Reading nanobody mutations against a CGNR zinc finger protein

The target, a CGNR zinc finger domain-containing protein from Microbacteriaceae: MSIGSSERYRLSPAPDGLSLFQDLLNTVGRRGQSDLLNETDTGRAWFEQATRAWALHNPDYLGAVPQFKPADLAEIRTLRDTLRVALLHRDDETWIDQWQLDGGLRFQMDGTGRVGIQPAATKSSRLWMIETISLEMFKSQLVGTFPRFKLCANQWCLMAFYDRSKNSSGVWHDVRTCGNEHNLRQSRARRAAARRDQSMELDDSASA

The starting nanobody: EVQLVESGGGLVQAGGSLRLSCVASGINIGSLPLAWYRQPPGNERDWVATIAGDITYYADSVKGRFTVSRDNAKNTLYLQMNSLEPEDTATYYCWDFFRDIWGQGTLVTVSS

Modelled complex:
Amino acid sequence: MSIGSSERYRLSPAPDGLSLFQDLLNTVGRRGQSDLLNETDTGRAWFEQATRAWALHNPDYLGAVPQFKPADLAEIRTLRDTLRVALLHRDDETWIDQWQLDGGLRFQMDGTGRVGIQPAATKSSRLWMIETISLEMFKSQLVGTFPRFKLCANQWCLMAFYDRSKNSSGVWHDVRTCGNEHNLRQSRARRAAARRDQSMELDDSASA
Amino acid sequence: EVQLVESGGGLVQAGGSLRLSCVASGINIGSLPLAWYRQPPGNERDWVATIAGDITYYADSVKGRFTVSRDNAKNTLYLQMNSLEPEDTATYYCWDFFRDIWGQGTLVTVSS
Repeated sequence: MSIGSSERYRLSPAPDGLSLFQDLLNTVGRRGQSDLLNETDTGRAWFEQATRAWALHNPDYLGAVPQFKPADLAEIRTLRDTLRVALLHRDDETWIDQWQLDGGLRFQMDGTGRVGIQPAATKSSRLWMIETISLEMFKSQLVGTFPRFKLCANQWCLMAFYDRSKNSSGVWHDVRTCGNEHNLRQSRARRAAARRDQSMELDDSASA
Repeated sequence: EVQLVESGGGLVQAGGSLRLSCVASGINIGSLPLAWYRQPPGNERDWVATIAGDITYYADSVKGRFTVSRDNAKNTLYLQMNSLEPEDTATYYCWDFFRDIWGQGTLVTVSS
């Protein structure tokens, strides 16, 4: 039995194919959970589950999801971490010019004249993921949902979540865990700084 | 046109060090993911190291001995190889992750 990478953090799926992107980003280890992309067996299990879930949302997909190979582990992990950094800088106009994704898309037309777009790669898991996630990000941008796809503001967390708040104002993937953890760390930092300041005052007094 | 050109390979005694360079043209390597692979004689290419943004990854066989880095001013990726072993003998390739572009390679031979 495999557990979804976002589900293990009690996150609801982002809409449509953004859930694949969310699941990739949330393979990282946090809060005692392991990084699913540290070992081939867990990485394969995750890849197979996540891509199967994507295919269920895309029943018109005519291609074949590439089989996971051990060499794919490092490549998929690199993609995850690169895309996280890109999200961290999404409002930095100078940053967005620094990443370019090469890949293919396949256009298809059904018997009614409807046009679909699908990933073209059939042999490379890395390329397939790049194409598929890029496509899903683009589709989300077109329908206006992408701004709600966020990284948790807790810098020790950075889990990907979809902000369903009324005014797009959510900043924590979970207020009770990440918000509380952030507040506790800030409180500890303030107490440590106060101790240093008190020690410095005593040292100054002794030298007088 | 995007090109990657490796250099710095050669013959080195076991225990020695080399620094490989990969000069990119046609792209700004900034924070984009780049990697080093190697192909030992008669074998398949093996992943060595990756840099993505400020994050670095290493194969277990080279961890602690090799360091990947980049110099954005020179648009160059580096691989510092220390404590070289005969098993490190290979042609070393630089790879652009997104474009799937390989350099021509630079040969490293480690003699015992």

The site is largely helical, spanning target A74 to V85 along with W95, R126, I130 and the loop around Q100. All structures and binding effects here come from computation, not experiment. Each step mutates the template, the best design so far. Both chains are numbered sequentially, without antibody numbering, and mutations always belong to the binder.

1. Problem: Binder A52, in CDR2, only grazes target T78 and T82. Does A52→V weaken predicted binding? Solution: No, it strengthens it, and this becomes the template. Valine packs against target T82, V85 and W99, so its extra methyl groups probably fill a partly nonpolar space that alanine leaves open. Binder S31 also gains contacts with target D97 and W99, while binder L32, P33 and T50 lose some packing.

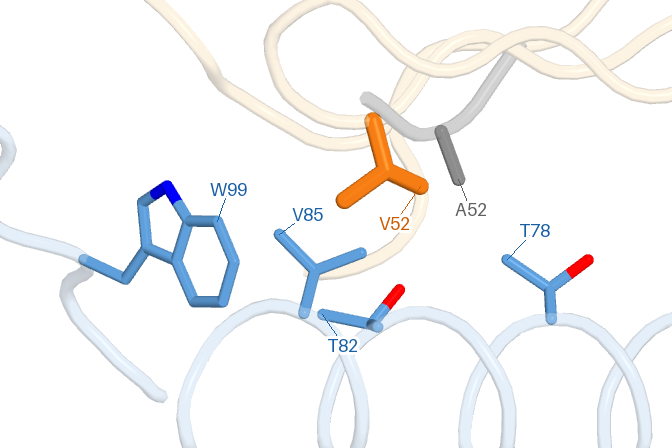
A52→V beside target T78, T82, V85 and W99, with the old side chain gray, the new one orange and target residues blue. Throughout, dashed lines are the polar contacts of just the one model drawn; the text counts only contacts that most of the models share.

2. Problem: Binder V52 packs on target T82, V85 and W99; binder F98, in CDR3, lies against target T82, W99 and L101. Would V52→L/F98→K help or hurt the modelled interaction? Solution: Hurt, badly, and the template stays. No reliable binding pose emerges. Lysine may put a charge in a greasy patch, or leucine may crowd its neighbors.

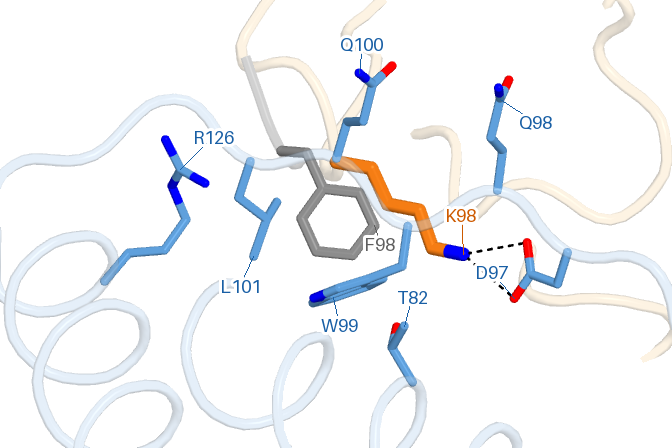
F98→K with target T82, W99, L101 and R126.

3. Problem: Binder F97 packs against target T78, L79, R126 and I130. Both it and its neighbor F98 hydrogen-bond to target R126 through their backbones. Imagine the template with only F97→P/F98→L. How would its predicted affinity compare? Solution: Far lower, so both mutations are dropped. The complex cannot be modelled with confidence. Proline removes a broad ring and constrains the backbone, a plausible cause, though this pair cannot separate the two effects.

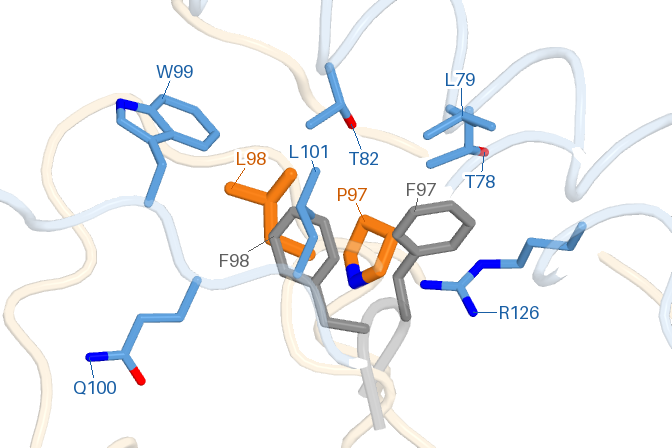
F97→P/F98→L among target T78, L79, T82, L101 and R126.

4. Problem: Binder L32, in CDR1, brushes target W99; binder I55, in CDR2, rests on target V85; and binder R99, in CDR3, hydrogen-bonds to target Q100. With L32→H/I55→K/R99→H, would you expect a stronger or weaker binder? Solution: Much weaker in the prediction, with no credible pose, and the template stands. Lysine seems a poor partner for valine, and histidine lacks arginine's reach, but any of the three could be responsible.

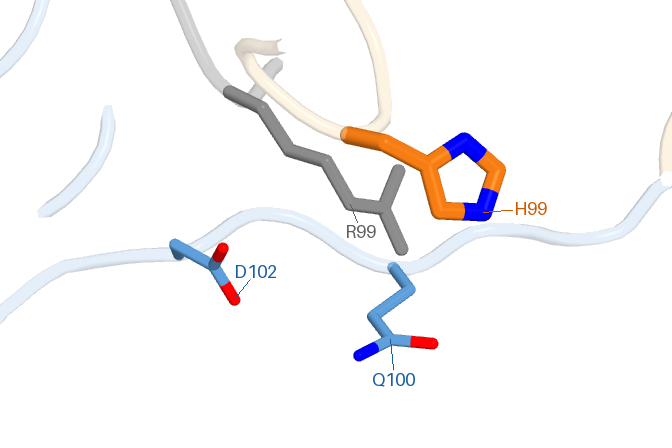
R99→H near target Q100 and D102.

5. Problem: Binder L32 and T50 lightly touch target W99 and T78, respectively. Binder D100, in CDR3, forms a salt bridge with target R126 but sits near the like-charged target E75. Does L32→F/T50→N/D100→E weaken predicted binding? Solution: Yes, greatly, and none is kept. The nanobody finds no dependable placement. Glutamate preserves the charge but may misplace it, and the other mutations add bulk or polarity that may not fit.

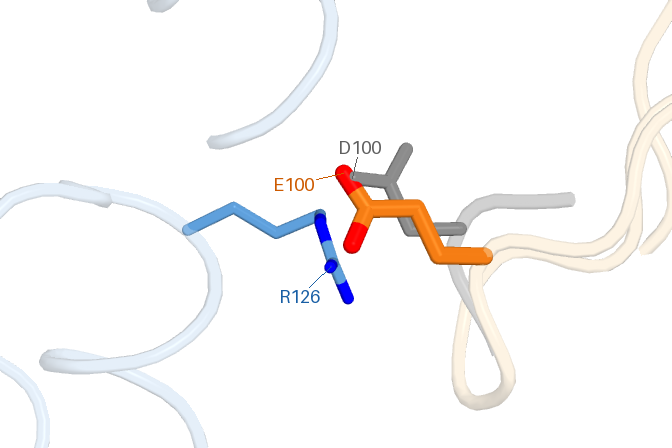
D100→E beside target R126.

6. Problem: Binder F97 and F98 cover target L79, T82, L101 and I130 between them, while binder R99 bonds to target Q100. Would F97→N/F98→M/R99→L help or hurt? Solution: The prediction is that it hurts severely, so the template is retained. No convincing complex forms. Giving up two aromatic rings and a hydrogen-bonding side chain together probably strips too much from CDR3.

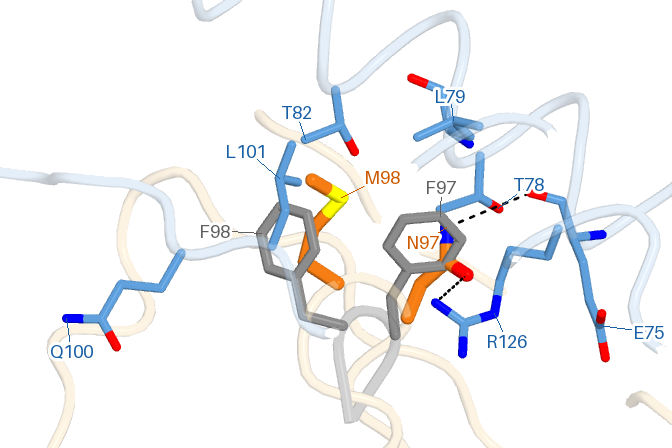
F97→N/F98→M with target T78, L79, T82, L101 and R126.

7. Problem: Binder S31, in CDR1, packs on target W95 and D97 and hydrogen-bonds to target D97 and W99. Imagine a version differing only by S31→V. How would its affinity compare? Solution: It is computed to be lower, and the template keeps serine. Valine holds only the contact with target W95, and binder V52 loses its packing on target V85 and W99. The missing hydroxyl likely matters in this pose, despite new contacts at binder Y57 and F97.

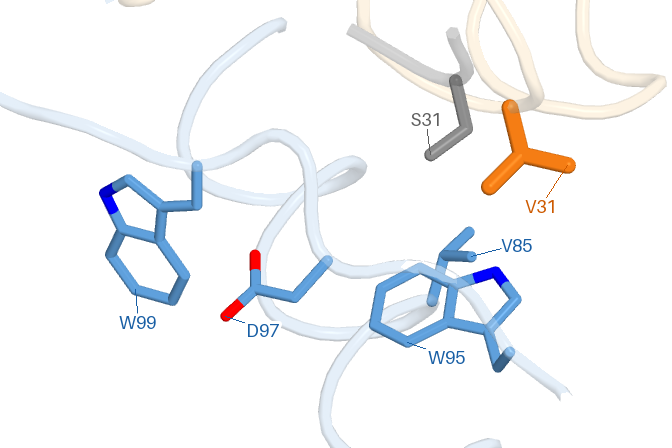
S31→V near target W95, D97 and W99.

8. Problem: Binder S31 bonds to target D97 and W99, binder I55 meets target V85, and binder F98 packs on target T82, W99 and L101. If S31→G/I55→L/F98→Y were made, would you call the result stronger or weaker? Solution: Far weaker by prediction, so it is set aside. The model offers no trustworthy pose. Glycine forfeits serine's hydroxyl and tyrosine adds one in largely nonpolar surroundings; either could contribute, as could leucine's different branching.

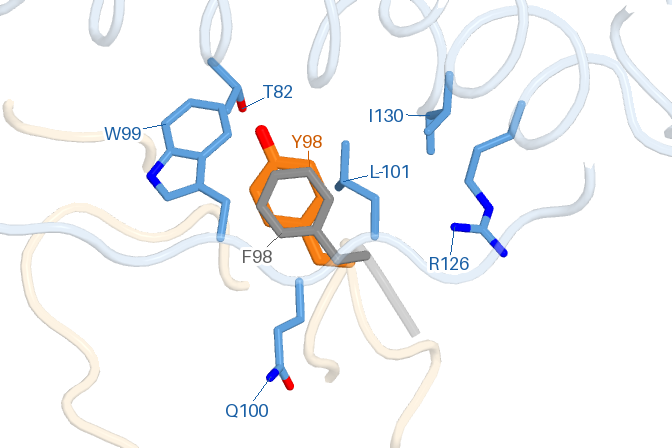
F98→Y among target T82, W99, L101 and I130.

9. Problem: Binder R99 hydrogen-bonds to target Q100. Does R99→W make this a weaker predicted binder? Solution: Yes, by a wide margin, and arginine stays. This mutation alone leaves the pose unresolved. A rigid, bulky ring probably suits this polar stretch of target loop less well than a flexible, charged side chain.

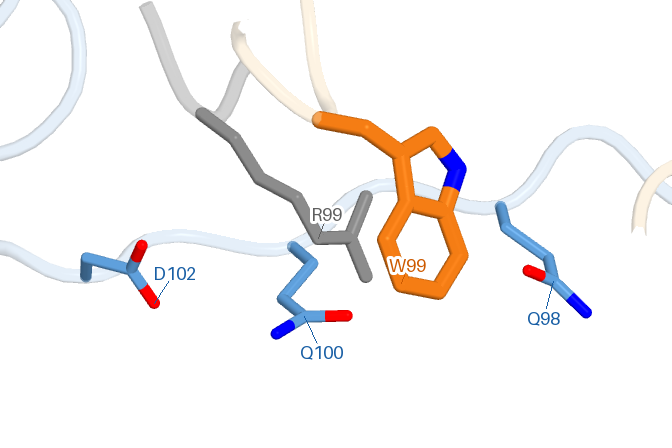
R99→W near target Q98, Q100 and D102.

10. Problem: Binder T50, in CDR2, just reaches target T78, while binder F97 packs on target T78, L79, R126 and I130. Would T50→N/F97→M help or hurt the modelled interaction? Solution: Hurt, heavily, and the template is unchanged. No well-defined complex appears. Methionine is hydrophobic but may not replace a flat ring. T50→N also featured in step 5, so it is equally suspect.

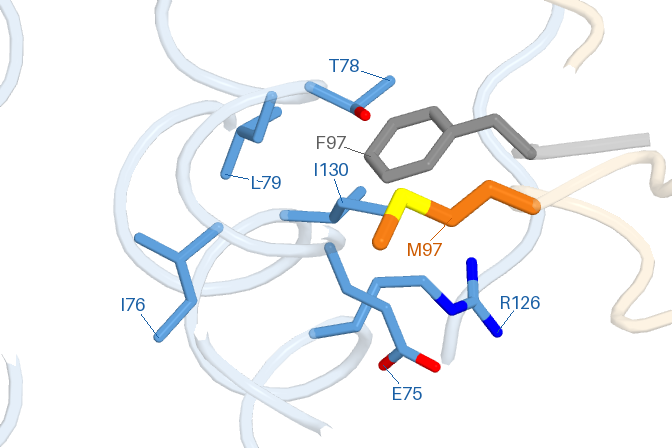
F97→M overlaid on the template's pose, with target T78, L79, R126 and I130.

11. Problem: Binder G53, in CDR2, has no lasting target contact. Binder F98 packs on target T82, W99 and L101, with a backbone hydrogen bond to target R126. Imagine G53→A/F98→L. How would affinity compare? Solution: It is predicted to be far higher, and this becomes the template. Alanine grazes target V85, and leucine keeps all three packing partners without the backbone bond. Binder T50, V52 and Y57 gain packing on target T78, D81 and R77, respectively, while binder S31 loses its bonds to target D97 and W99. The nanobody may sit more snugly on the helix, though neither mutation can be credited alone. Leucine's acceptance here points toward proline as the trouble in step 3.

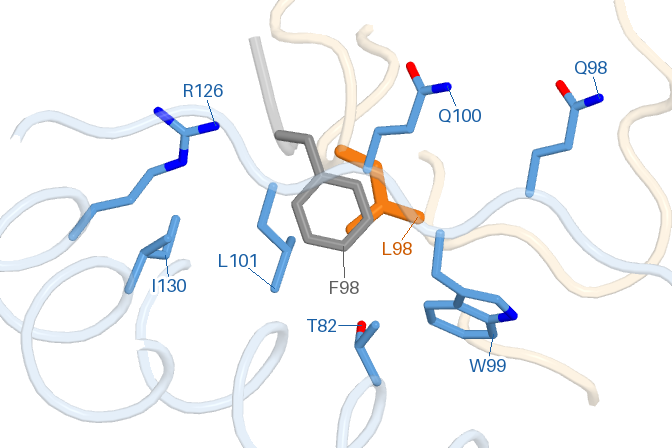
F98→L with target T82, W99, L101 and R126.

12. Problem: Binder S31 now packs only on target W95, and binder L32 brushes target Q98. Binder Y57, in CDR2, packs on target R77 and D81 and hydrogen-bonds to target R80 and D81. With S31→V/L32→S/Y57→P, would you expect a stronger or weaker binder? Solution: Stronger, as modelled, and all three enter the template. V31 and S32 keep their predecessors' contacts, while P57 merely skims target R77. Binder T50 gains a hydrogen bond to target T78, and binder V52 and A53 pack on target V85, perhaps offsetting tyrosine's loss. Unlike in step 7, serine 31 has no hydrogen bonds to give up, which may explain why valine is now tolerated.

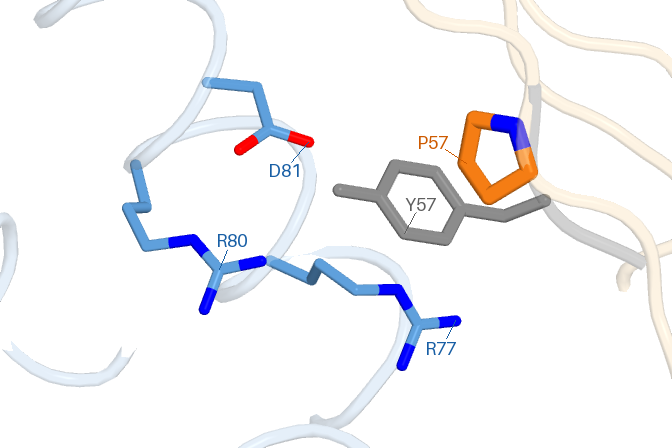
Y57→P beside target R77, R80 and D81.

13. Problem: Binder S32 lightly touches target Q98, binder F97 packs on target E75, T78, L79 and R126, and binder L98 rests on target L101. Does S32→K/F97→L/L98→V weaken predicted binding? Solution: Yes, sharply, and the template stays. No pose can be assigned with confidence. Shrinking two adjacent hydrophobic side chains may leave a gap, although lysine could also contribute.

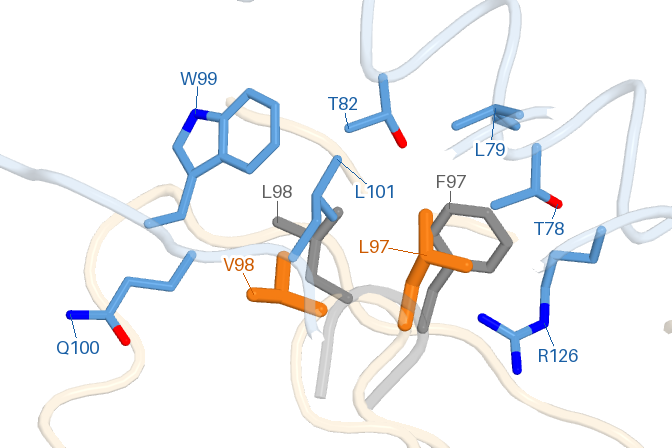
F97→L/L98→V among target T78, L79, T82, L101 and R126.

14. Problem: Binder S32 grazes target Q98, binder I55 packs on target D81, and binder R99 skims target Q98 and Q100. Would S32→G/I55→V/R99→K help or hurt? Solution: It is predicted to hurt considerably, so none is carried forward. Lysine hydrogen-bonds to target Q100, glycine brushes target W99, and binder V31 and P33 gain contacts nearby. However, V55 has no stable partner, and binder T50, V52 and F97 lose packing on target T78, D81 and E75, respectively. A looser hold on the helix probably outweighs the gains.

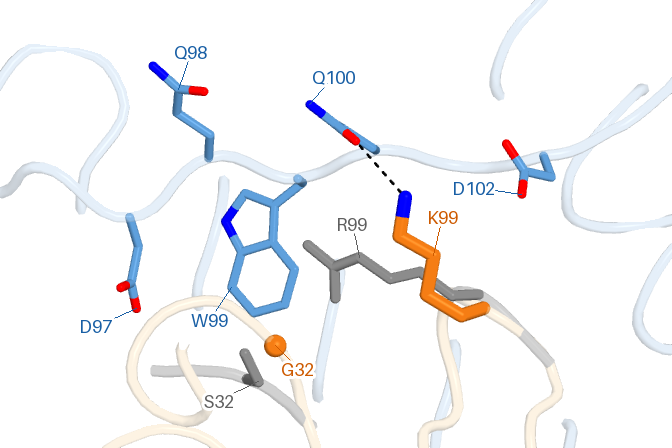
S32→G/R99→K near target Q98, W99 and Q100.

15. Problem: Binder D54, in CDR2, makes no persistent target contact. Imagine a version differing only by D54→T. How would its predicted affinity compare? Solution: Roughly unchanged, and the template is kept. Threonine also stays clear of the target, which likely explains why removing the charge matters little. Binder T50 loses its hydrogen bond to target T78 without evident cost.

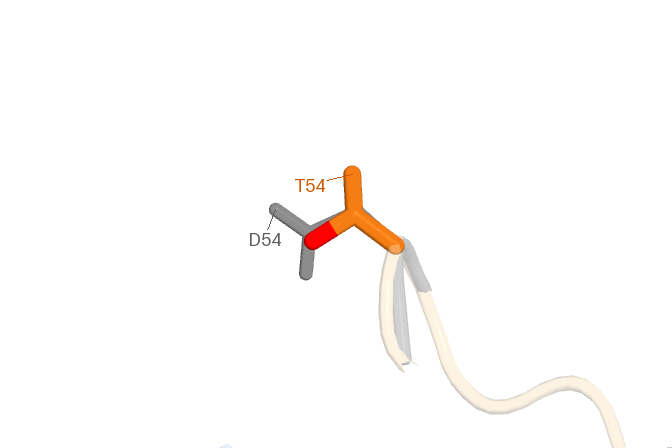
D54→T, with no target residue close enough to draw.

16. Problem: Binder G30, in CDR1, has no consistent partner on the target. If G30→A were made, would you call the result stronger or weaker? Solution: Neither; predicted binding is comparable, and glycine stays. The added methyl only brushes target W95, probably too lightly to matter. The bond between binder T50 and target T78 again disappears.

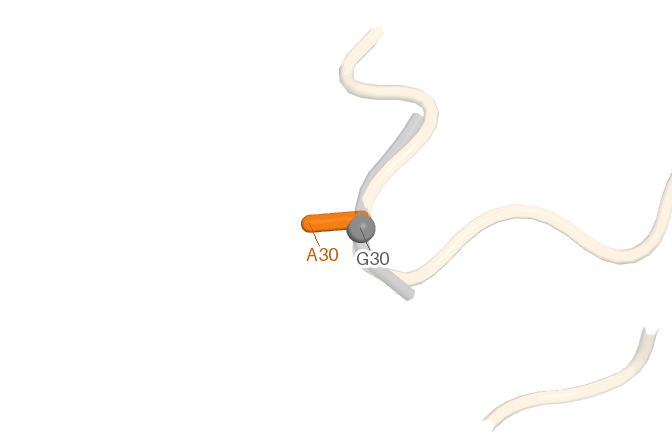
G30→A, with no target residue near enough to show.

17. Problem: Binder T50 packs on and hydrogen-bonds to target T78, binder V52 packs on target D81 and V85, and binder F97 lies against target E75, T78, L79 and R126. Does T50→P/V52→T/F97→P weaken predicted binding? Solution: Yes, drastically, and the template stands. No reliable pose remains. Two prolines may distort their backbones, while threonine makes a packing position more polar; their separate effects are unknown.

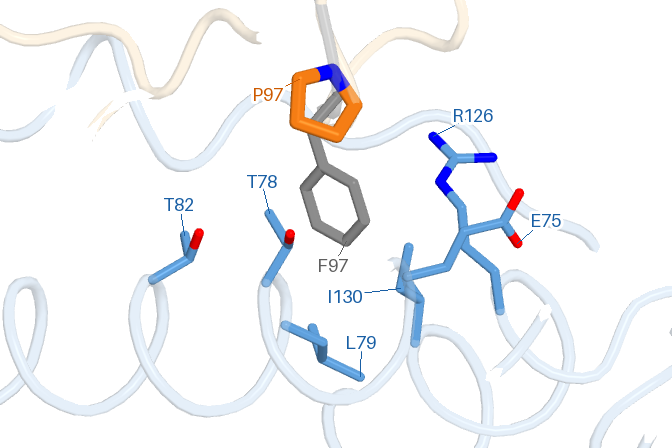
F97→P overlaid on the template's pose, with target E75, T78, L79 and R126.

The best design comes from step 12 and carries S31→V/L32→S/A52→V/G53→A/Y57→P/F98→L. It is predicted to bind far better than the start, with moderate confidence in its interface.

Its sequence: EVQLVESGGGLVQAGGSLRLSCVASGINIGVSPLAWYRQPPGNERDWVATIVADITPYADSVKGRFTVSRDNAKNTLYLQMNSLEPEDTATYYCWDFLRDIWGQGTLVTVSS

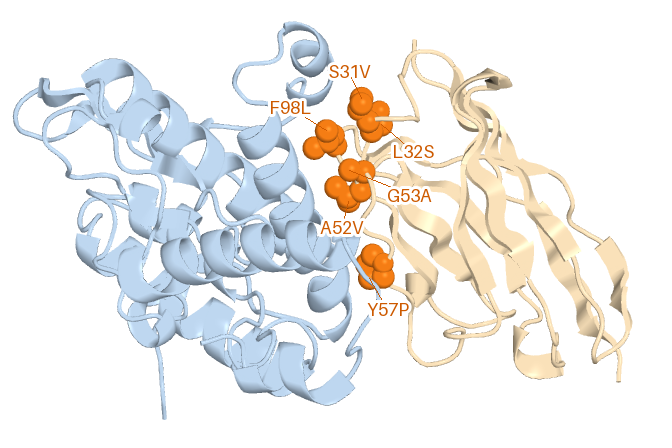
The final complex, with the target pale blue, the binder pale orange and side chains that differ from the start as orange spheres.

The predictions favor close, mostly nonpolar packing along the target's A74 to V85 helix. Binder V52, supported by A53 and I55, covers target D81 and V85, while binder W47, T50 and P33 meet target A74, T78 and T82. Valine beats alanine at position 52, the only gain isolated to one mutation. Binder position 31 accepts valine against target W95, but apparently only once serine's hydrogen bonds are gone.

In CDR3, the predictions favor phenylalanine at 97 against target E75, T78, L79 and R126; every replacement fares badly, though always alongside other mutations. Leucine suits position 98 beside target L101. Binder W95 and D100 also engage target R126, by packing and a salt bridge, and arginine is best retained at binder position 99. The predictions argue against tryptophan there and, less certainly, against proline at 97, charge at 98, or trading helix packing for hydrogen bonds at the edge of the site.